# Fitting an antibody to the sheet of a BolA protein

The surface covered by this antibody Fv was a stretch of β-sheet, with an adjoining loop and helix, on a BolA family transcriptional regulator from Bradyrhizobium. It offered a mixture of charged side chains, nonpolar patches and exposed backbone.

Target sequence: MSRSPVSKDELERIALQEIRSFPGTERVVSIEVEFGPDPRPGTSDWKLHVVAQEGCDLARIQYAAKTTSDRLKRRYEILLN

Starting design: VH: QVQLQESGPGLVKPSETLSLTCTVSGFSVSSYNWHWVRQAPGKGLEWLGVIRSSGRTFYNTPFTSRLTISVDTSKNQFSLKLSSVTAADTAVYYCARSILGGFDHWGQGTLVTVSS VL: EIVLTQSPDFQSVTPKEKVTITCRASQSVTDDLHWYQQKPDQSPKLLIKHAKTLESGIPSRFSGSGSGTDFTLTINSLEAEDAATYYCQQGALYSSTFGQGTKLEIK

The predicted pose of the binder on its target:
């Protein structure tokens, strides 16, 4: 199954939307994507970093972020410029 | 090549603040995620916290009230401050870089002893 | 907090034997699980990243497997210089944690 191409900015927006759909993610502010040093076509060589306000529910955010990351790595491939 | 070097006092008195600096060479400190990890004598590795390239920090839960990690881009350094230390804070302190969650570069470590 | 539990804590092994070290996560870390070797008085060294990928410069006798919660580091033909303590580490989002370590000694 081929993955859809996506830009970094699009992936960050999609990830934020998906993460916010989980309970306990009210204090999530933004998502930052880190690329690997040598991203190649067909790899999932990237990582989501979640930015959240103080007092957040880390356990629920970690669950949401991991679940979202797994889904997005199956569906998307980051566009290289 | 990326190289990391810890520096700071090796002896700190109880209740005072432990302060360490990691000097980065080979890459800009503002381009990566930077961590502090410690290891008490004879014990395992303990993650303390991270400062991300965005400037955001995250600390291991036991340290949230005592730990500050900061960056100085003009000196290409990042630093650790741990307040109100006790003997339990005696350890070798490492700075490290992460790429996609793995710590691919480590400093040599510096022993900090907390003693009267 | 994600807890990583390694097994065994200690193993004494004969050169050329196959060694298997396990790491179990208290919740899924997907493939964000990394393995390190630490020799006495040295910094940790990254061996395996993302569960299965051998870091550049690491001998091919080292391999990793697993995903989710159960992970394995294998040394296929142990050499004397592999006497060290091995740690797993999860690189998940807000916090990172290490397993408690596995010490390998040569008989």
């Amino acid at each position: 199954m081929s993955r859809s191409p996506v830009s970094k900015d699009e992936l960050e927006r999609i990830a934020l939307q998906e993460i916010r759909s989980f309970p306990g993610t009210e204090r999530v502010v933004s998502i930052e994507v880190e690329f690997g040093p040598d991203p190649r076509p067909g790899t999932s060589d990237w990582k989501l970093h979640v930015v959240a306000q103080e007092g957040c529910d880390l356990a629920r955010i970690q669950y949401a972020a991991k679940t979202t990351s797994d889904r997005l790595k199956r569906r998307y491939e980051i566009l290289l410029n | 090549q990326v190289q990391l070097q810890e520096s700071g006092p090796g002896l700190v008195k109880p209740s005072e603040t432990l302060s360490l600096t990691c000097t980065v060479s080979g890459f800009s400190v503002s381009s990566y995620n930077w961590h502090w990890v410690r290891q008490a004598p004879g014990k395992g590795l303990e993650w303390l916290g991270v400062i991300r390239s965005s400037g955001r920090t995250f600390y291991n839960t036991p340290f949230t009230s005592r730990l500050t990690i900061s960056v100085d881009t003009s000196k290409n350094q990042f630093s650790l401050k741990l307040s109100s230390v006790t003997a339990a804070d005696t350890a070798v302190y490492y700075c490290a870089r992460s790429i996609l969650g793995g710590f691919d570069h480590w400093g040599q470590g510096t022993l900090v002893t907390v003693s009267s | 907090e994600i807890v990583l539990t390694q097994s065994p804590d200690f193993q004494s092994v004969t050169p050329k034997e196959k060694v298997t070290i396990t790491c179990r996560a208290s919740q899924s870390v997907t493939d964000d699980l990394h393995w390190y070797q630490q020799k006495p008085d040295q910094s940790p060294k990254l061996l395996i990243k993302h569960a299965k990928t051998l870091e550049s410069g690491i001998p091919s006798r080292f391999s990793g497997s697993g995903s989710g919660t159960d992970f394995t580091l294998t040394i296929n033909s142990l050499e004397a210089e592999d006497a060290a303590t091995y740690y797993c580490q999860q690189g998940a989002l807000y916090s990172s944690t290490f397993g408690q370590g596995t010490k390998l000694e040569i008989k």

Residues are numbered sequentially along each chain, without an antibody numbering scheme. Antibody residues are labelled heavy-chain or light-chain, and all other numbered residues are the target's. Every structure and outcome here was computed, and none was measured at the bench. In each round, a script made substitutions in the best design so far, called the reference.

## The sheet and its neighbouring helix

Round 1 combined heavy-chain R52S/S54F/G101H with light-chain Y94P. The heavy-chain residues had respectively rested against His49, hydrogen-bonded to Glu32 and grazed Lys47, while the tyrosine had covered Val50, Leu58 and Ile61. For predicted binding, the combination was very harmful. No reliable pose emerged, so the damage could not be traced to one substitution.

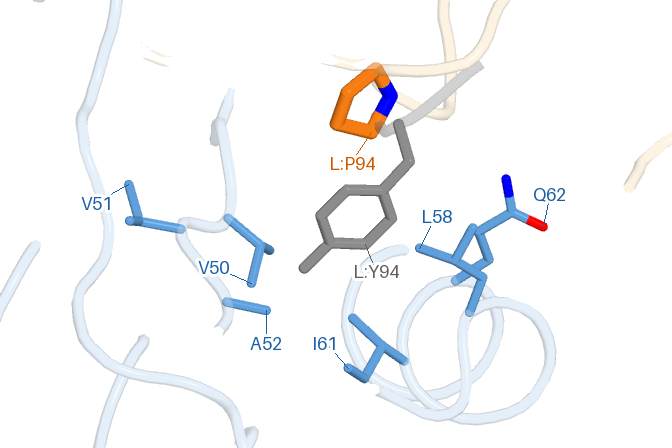
Light-chain Y94P laid onto the earlier pose near Val50, Leu58 and Ile61, with the old side chain gray, the new one orange and target residues blue. The close-ups each come from a single predicted structure, whose polar contacts are dashed; a bond that most other predictions lack is treated as absent in the text.

Round 2 tried light-chain S28M/D32G. The serine had brushed Lys66, and the aspartate had formed a salt bridge with Lys47. The takeaway was that predicted binding deteriorated. The variant could not be placed with confidence, but removing the charge partner of Lys47 was a plausible cause.

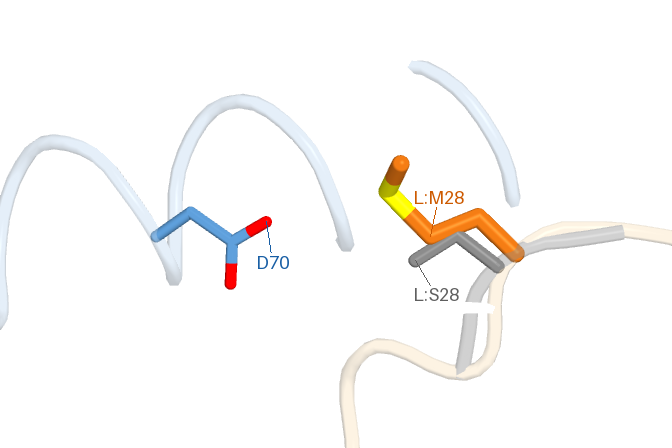
Light-chain S28M laid onto the earlier pose, with target Asp70.

Round 3 joined heavy-chain N33D to light-chain V29K/D32I/L93D. The asparagine had hydrogen-bonded to Glu34, the valine had lacked a steady contact, the aspartate had paired with Lys47, and the leucine had lain against Gln62 and Ala65. Following these substitutions, the modelled complex was far less stable. Its pose was uncertain, though an acid beside Glu34 and the missing salt bridge could both have hurt.

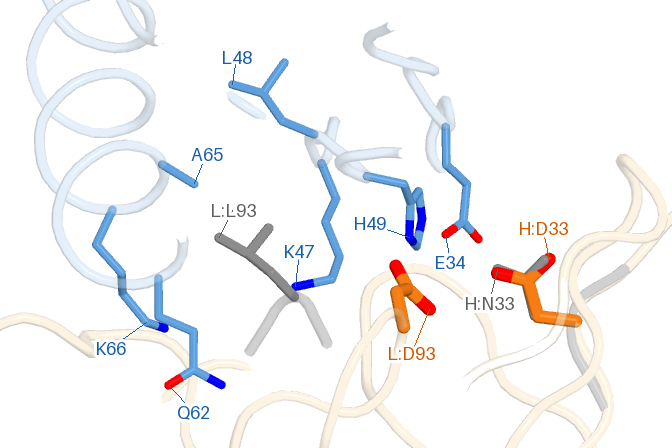
Light-chain L93D and heavy-chain N33D laid onto the earlier pose near Glu34, Gln62 and Ala65.

Round 4 made heavy-chain G101K, where glycine had only grazed Lys47. The substitution was expected to leave binding about as it was. The lysine lay against His49, and nearby contacts were traded, including the loss of a backbone hydrogen bond from light-chain Gly91 to Lys47. There was apparently room for a long side chain, but no net benefit.

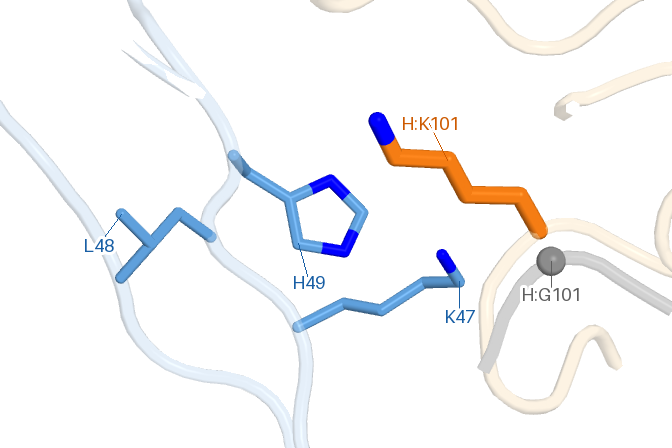
Heavy-chain G101K beside target Lys47, Leu48 and His49.

Round 5 made light-chain Y94S, removing the ring that had covered Val50, Leu58 and Ile61. Compared with the reference, this binder showed a gain in predicted affinity and became the new reference. The serine hydrogen-bonded to the backbone of Val50, while light-chain Gln27 and light-chain Leu93 settled against Leu58. A small hydroxyl side chain probably suited the exposed strand backbone, leaving its neighbours to cover the nonpolar patch.

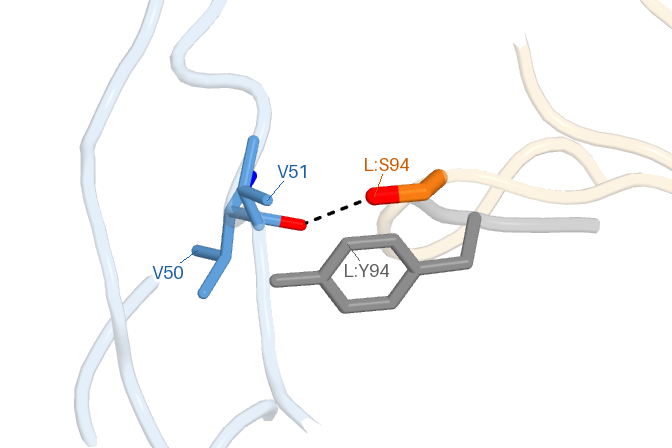
Light-chain Y94S near Val50 and Val51, with the old binder laid onto the new pose.

## Around Glu34 and Lys47

Round 6 introduced heavy-chain N33T/R52L/S54Y/L100K. The asparagine had bonded to Glu34, the arginine to Glu32 and His49, and the serine to Glu32. The leucine had nestled among Glu34, Gly36, Asp45, Trp46 and Lys47. With this set applied, contact with the target was predicted to weaken sharply. No dependable pose was available to explain it, although several established interactions had been disturbed at once.

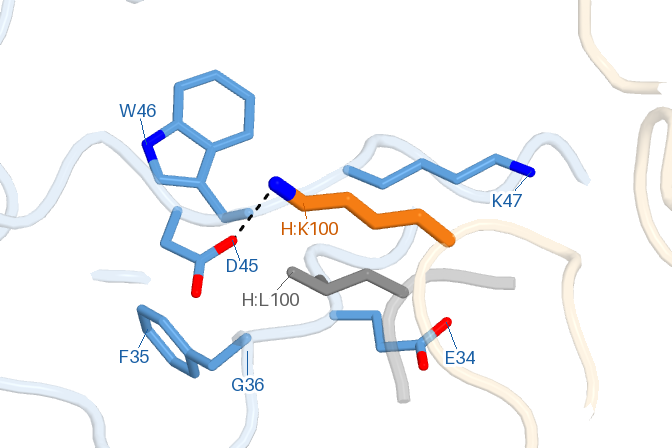
Heavy-chain L100K with target Glu34, Gly36, Asp45, Trp46 and Lys47.

Round 7 combined heavy-chain Y32N/N33F/G101S with light-chain T30L. In that order, the old residues had brushed Pro37, hydrogen-bonded to Glu34, grazed Glu34 and Lys47, and leaned on Lys66. For predicted binding, the set was beneficial, and it was carried forward. The phenylalanine lay across Glu34 and His49, the serine hydrogen-bonded to Lys47, the leucine kept the Lys66 contact, and the new asparagine had no steady partner. Broader packing and the added hydrogen bond may both have helped.

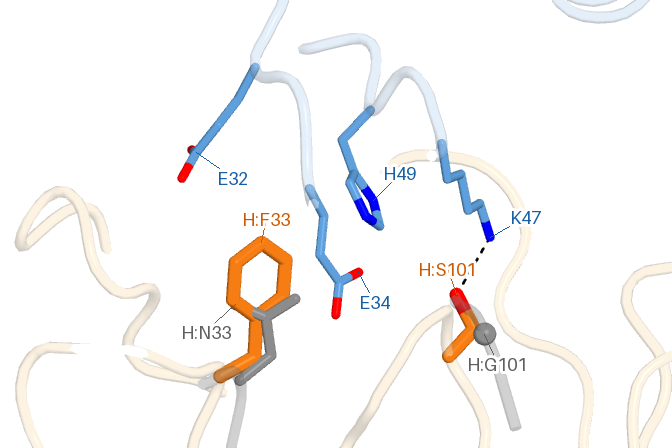
Heavy-chain N33F/G101S with target Glu32, Glu34, Lys47 and His49.

Round 8 tried heavy-chain R56K/L100D. The arginine had rested on Val51, and the leucine had touched Glu34, Gly36 and Trp46 while its backbone bonded to Glu34. The takeaway was a steep deterioration in predicted binding. In a shifted pose, the lysine hydrogen-bonded to Ser30, and the aspartate paired with Lys47 but sat close to Glu34. Repulsion and lost packing may have outweighed the new salt bridge.

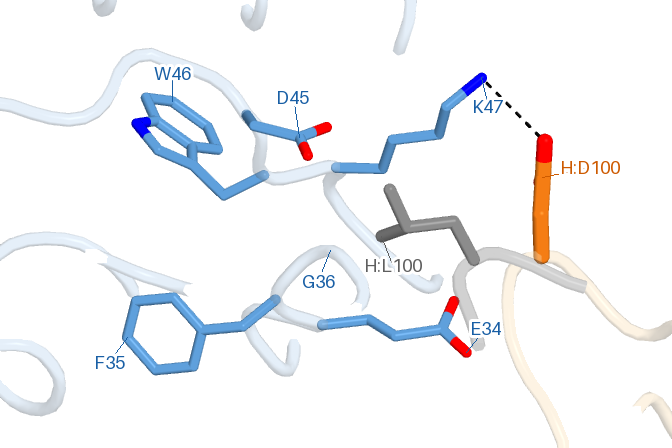
Heavy-chain L100D among target Glu34, Gly36, Trp46 and Lys47.

Round 9 paired heavy-chain L100D, replacing the same leucine, with light-chain A92S, where alanine had scarcely reached Gln62. Afterwards, the modelled complex was much less stable. The pose moved, and the serine met Leu58 and bonded to Gln62. The aspartate paired with Lys47, this time without a close approach to the charge of Glu34, suggesting that repulsion was not the whole explanation.

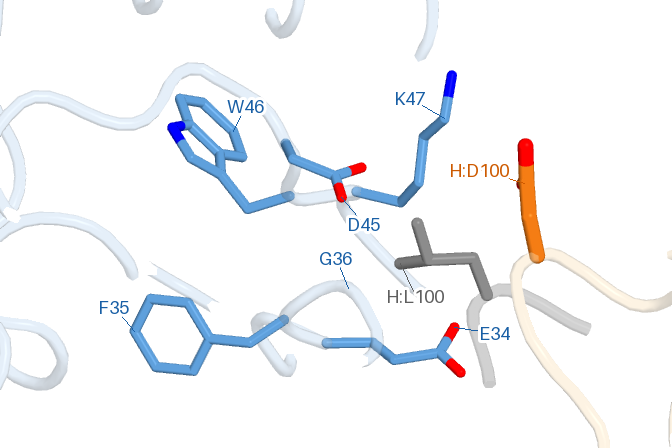
Heavy-chain L100D beside target Glu34, Asp45, Trp46 and Lys47.

Round 10 made heavy-chain L100D/S101G, replacing that leucine and the serine bonded to Lys47. The pair was expected to weaken binding greatly. The pose shifted, the aspartate sat near both Lys47 and Glu34, and the glycine merely brushed Glu34. Losing the serine's hydrogen bond may have compounded the loss of nonpolar contact.

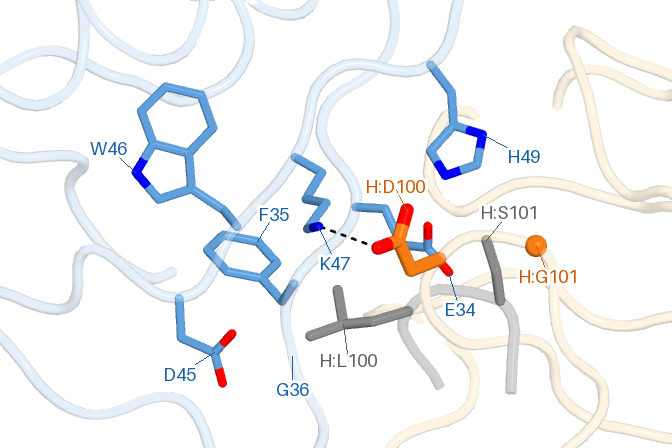
Heavy-chain L100D/S101G with target Glu34, Trp46, Lys47 and His49.

Round 11 combined heavy-chain F58L with light-chain D32N. The phenylalanine had rested on Val51, and the aspartate had paired with Lys47. Against the reference, the binder showed a large loss of predicted affinity. The leucine found no steady contact, the asparagine only grazed Gln62, and heavy-chain Ser101 also let go of Lys47. An amide resembles a carboxylate in shape but lacks its charge, making the lost salt bridge a likely contributor.

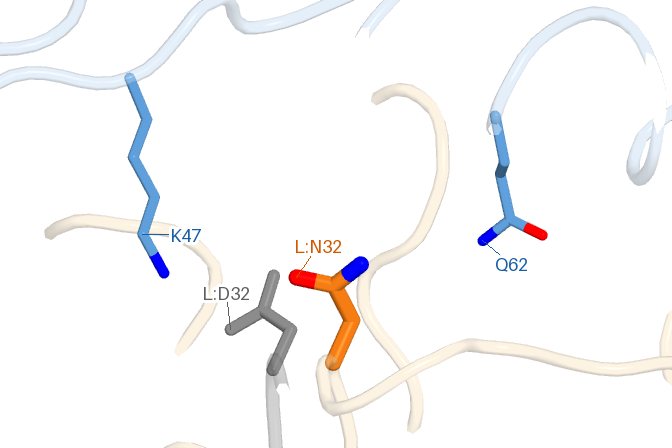
Light-chain D32N with target Lys47 and Gln62.

Round 12 made heavy-chain S98F, where serine had just reached Glu34. With it applied, contact with the target was predicted to weaken severely. The ring likewise only skimmed Glu34, so its own contacts did not explain the result. Its bulk may have disturbed the loop, since heavy-chain Ser101 lost its bond to Lys47.

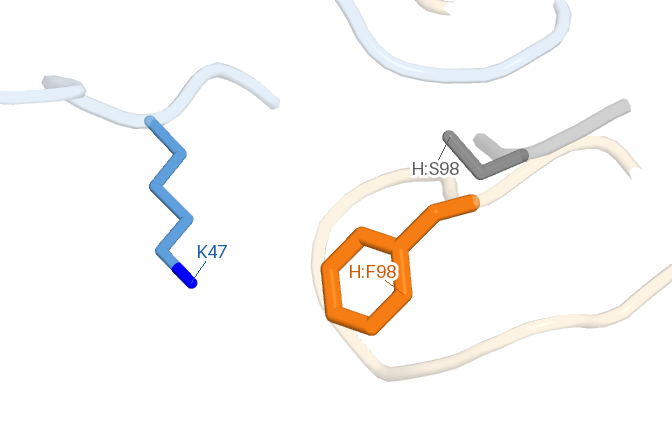
Heavy-chain S98F with target Lys47.

## From Glu32 to the Gly36 loop

Round 13 tested heavy-chain R52K. The arginine had formed a salt bridge with Glu32 and lain against His49. Following the substitution, the computed complex was far less stable. Lysine touched Glu32 but reproduced neither interaction, and new bonds from neighbouring serines to Glu32 did not compensate. The site seemed to need arginine's reach and flat guanidinium group as well as its charge.

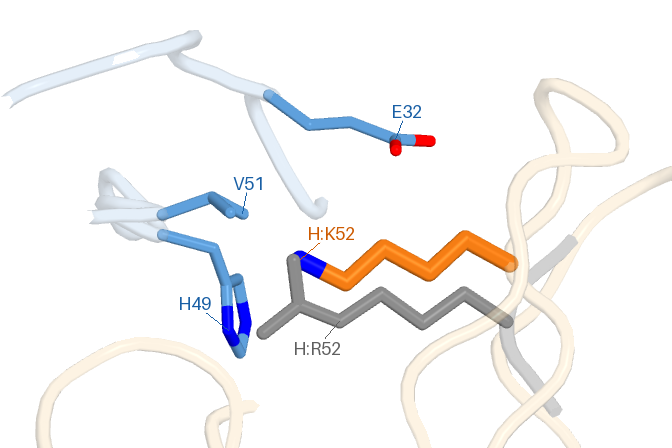
Heavy-chain R52K with target Glu32, His49 and Val51.

Round 14 made heavy-chain L100D alone, removing the leucine that had touched Glu34, Gly36 and Trp46. For predicted binding, it was very harmful. The aspartate kept the backbone bond and paired with Lys47, but it lay near the like charge of Glu34, and the pose shifted. This substitution could thus have accounted for rounds 8 to 10. A short carboxylate, costly to strip of water, was probably a poor replacement for a side chain that covered this surface.

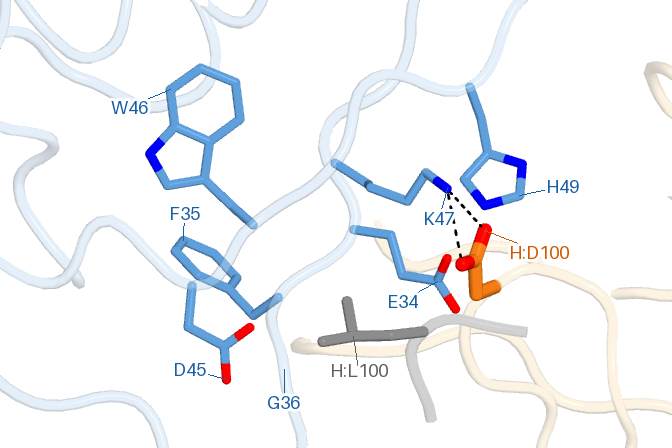
Heavy-chain L100D with target Glu34, Gly36, Trp46, Lys47 and His49.

Round 15 tried heavy-chain F33N/R56G. The ring had covered Glu34 and His49, and the arginine had leaned on Val51. The takeaway was that predicted binding deteriorated greatly. Asparagine recovered its original hydrogen bond to Glu34, while glycine made no lasting contact. That bond apparently could not repay the packing lost at the two positions, though their shares remained unclear.

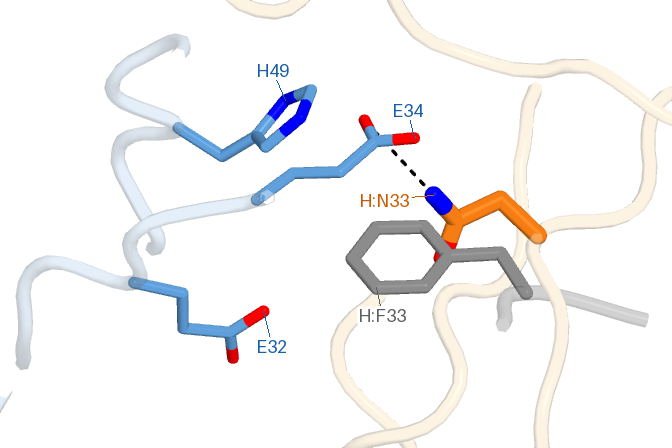
Heavy-chain F33N with target Glu32, Glu34 and His49.

Round 16 combined heavy-chain R52S/S54H/I99W with light-chain Q27V. The arginine had engaged Glu32 and His49, the serine Glu32, and the isoleucine Gly36 and Pro37, while the glutamine had brushed Leu58. The set was expected to weaken binding drastically. The new serine bonded to Glu32, histidine bonded to Lys8 and Glu12, tryptophan spread from Glu34 to Pro37, and valine still brushed Leu58. Losing the arginine's salt bridge, along with packing by heavy-chain Leu100, probably mattered more than these additions.

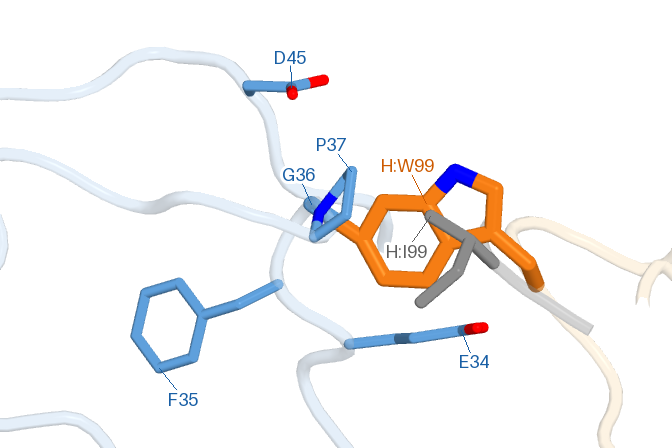
Heavy-chain I99W with target Glu34, Phe35, Gly36 and Pro37.

Round 17 introduced heavy-chain S54K/L100Y. The serine had bonded to Glu32, and the leucine had touched Glu34, Gly36 and Trp46. Compared with the reference, the binder showed a gain in predicted affinity and took its place. The lysine formed salt bridges with Asp9 and Glu12, despite the nearby Lys8. The tyrosine extended the packing to Phe35, Asp45 and Lys47, and hydrogen-bonded to Asp45 and the backbones of Gly36, Asp45 and Trp46. Charge pairing, fuller coverage or both could have produced the gain.

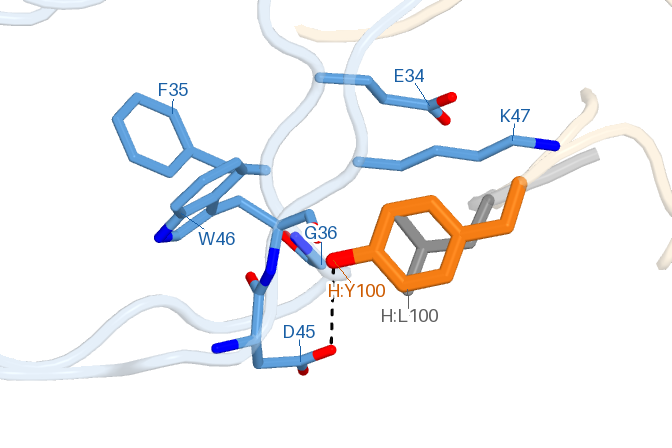
Heavy-chain L100Y among target Glu34, Phe35, Gly36, Asp45, Trp46 and Lys47.

Round 18 made heavy-chain F58L/Y100F, replacing the ring on Val51 and the tyrosine bonded to Gly36, Asp45 and Trp46. With the pair applied, binding was predicted to persist essentially unchanged, and the reference stayed. The leucine scarcely reached Val51, and phenylalanine kept the tyrosine's packing and backbone bond to Glu34 but lost its other hydrogen bonds. Unless the substitutions offset each other, the ring mattered more than its hydroxyl. Tolerance of heavy-chain F58L also pointed toward light-chain D32N as the problem in round 11.

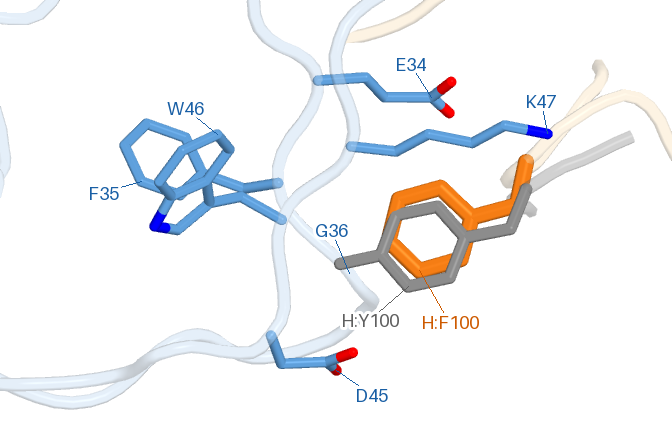
Heavy-chain Y100F among target Glu34, Phe35, Gly36, Asp45, Trp46 and Lys47.

## The interface as a whole

The best design came from round 17 and carried heavy-chain Y32N/N33F/S54K/L100Y/G101S and light-chain T30L/Y94S. It was predicted to bind far better than the start, with a confidently modelled interface.

Final design: VH: QVQLQESGPGLVKPSETLSLTCTVSGFSVSSNFWHWVRQAPGKGLEWLGVIRSKGRTFYNTPFTSRLTISVDTSKNQFSLKLSSVTAADTAVYYCARSIYSGFDHWGQGTLVTVSS VL: EIVLTQSPDFQSVTPKEKVTITCRASQSVLDDLHWYQQKPDQSPKLLIKHAKTLESGIPSRFSGSGSGTDFTLTINSLEAEDAATYYCQQGALSSSTFGQGTKLEIK

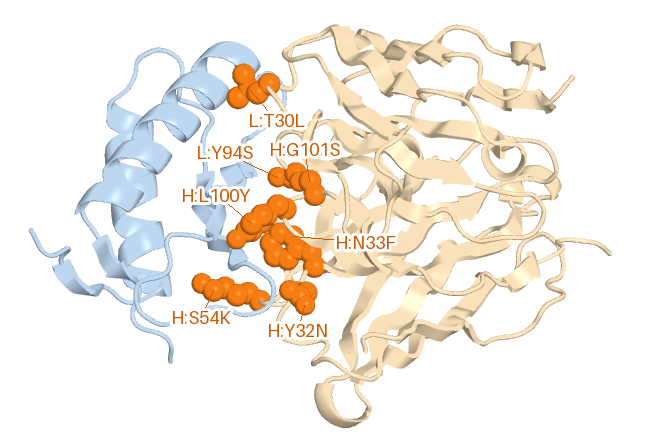
The final complex, with the target pale blue, the binder pale orange and side chains that differ from the start as orange spheres.

The predictions favored an aromatic ring at heavy-chain position 100, lying between the target segments Glu34 to Gly36 and Asp45 to Lys47. They favored arginine at heavy-chain position 52 for Glu32 and His49, and a small hydrogen-bonding side chain at light-chain position 94 for the Val50 backbone. Evidence from combined substitutions also supported aspartate at light-chain position 32 for Lys47, phenylalanine at heavy-chain position 33 over the sheet, and lysine at heavy-chain position 54 for Asp9 and Glu12.

The clearest things to avoid were heavy-chain L100D, R52K and S98F: an acid where the target offered a packing surface, lysine in place of a well-fitted arginine, and bulk at a loop position that hardly met the target. Overall, the predictions favored adding contacts while keeping the central packing and existing salt bridges intact.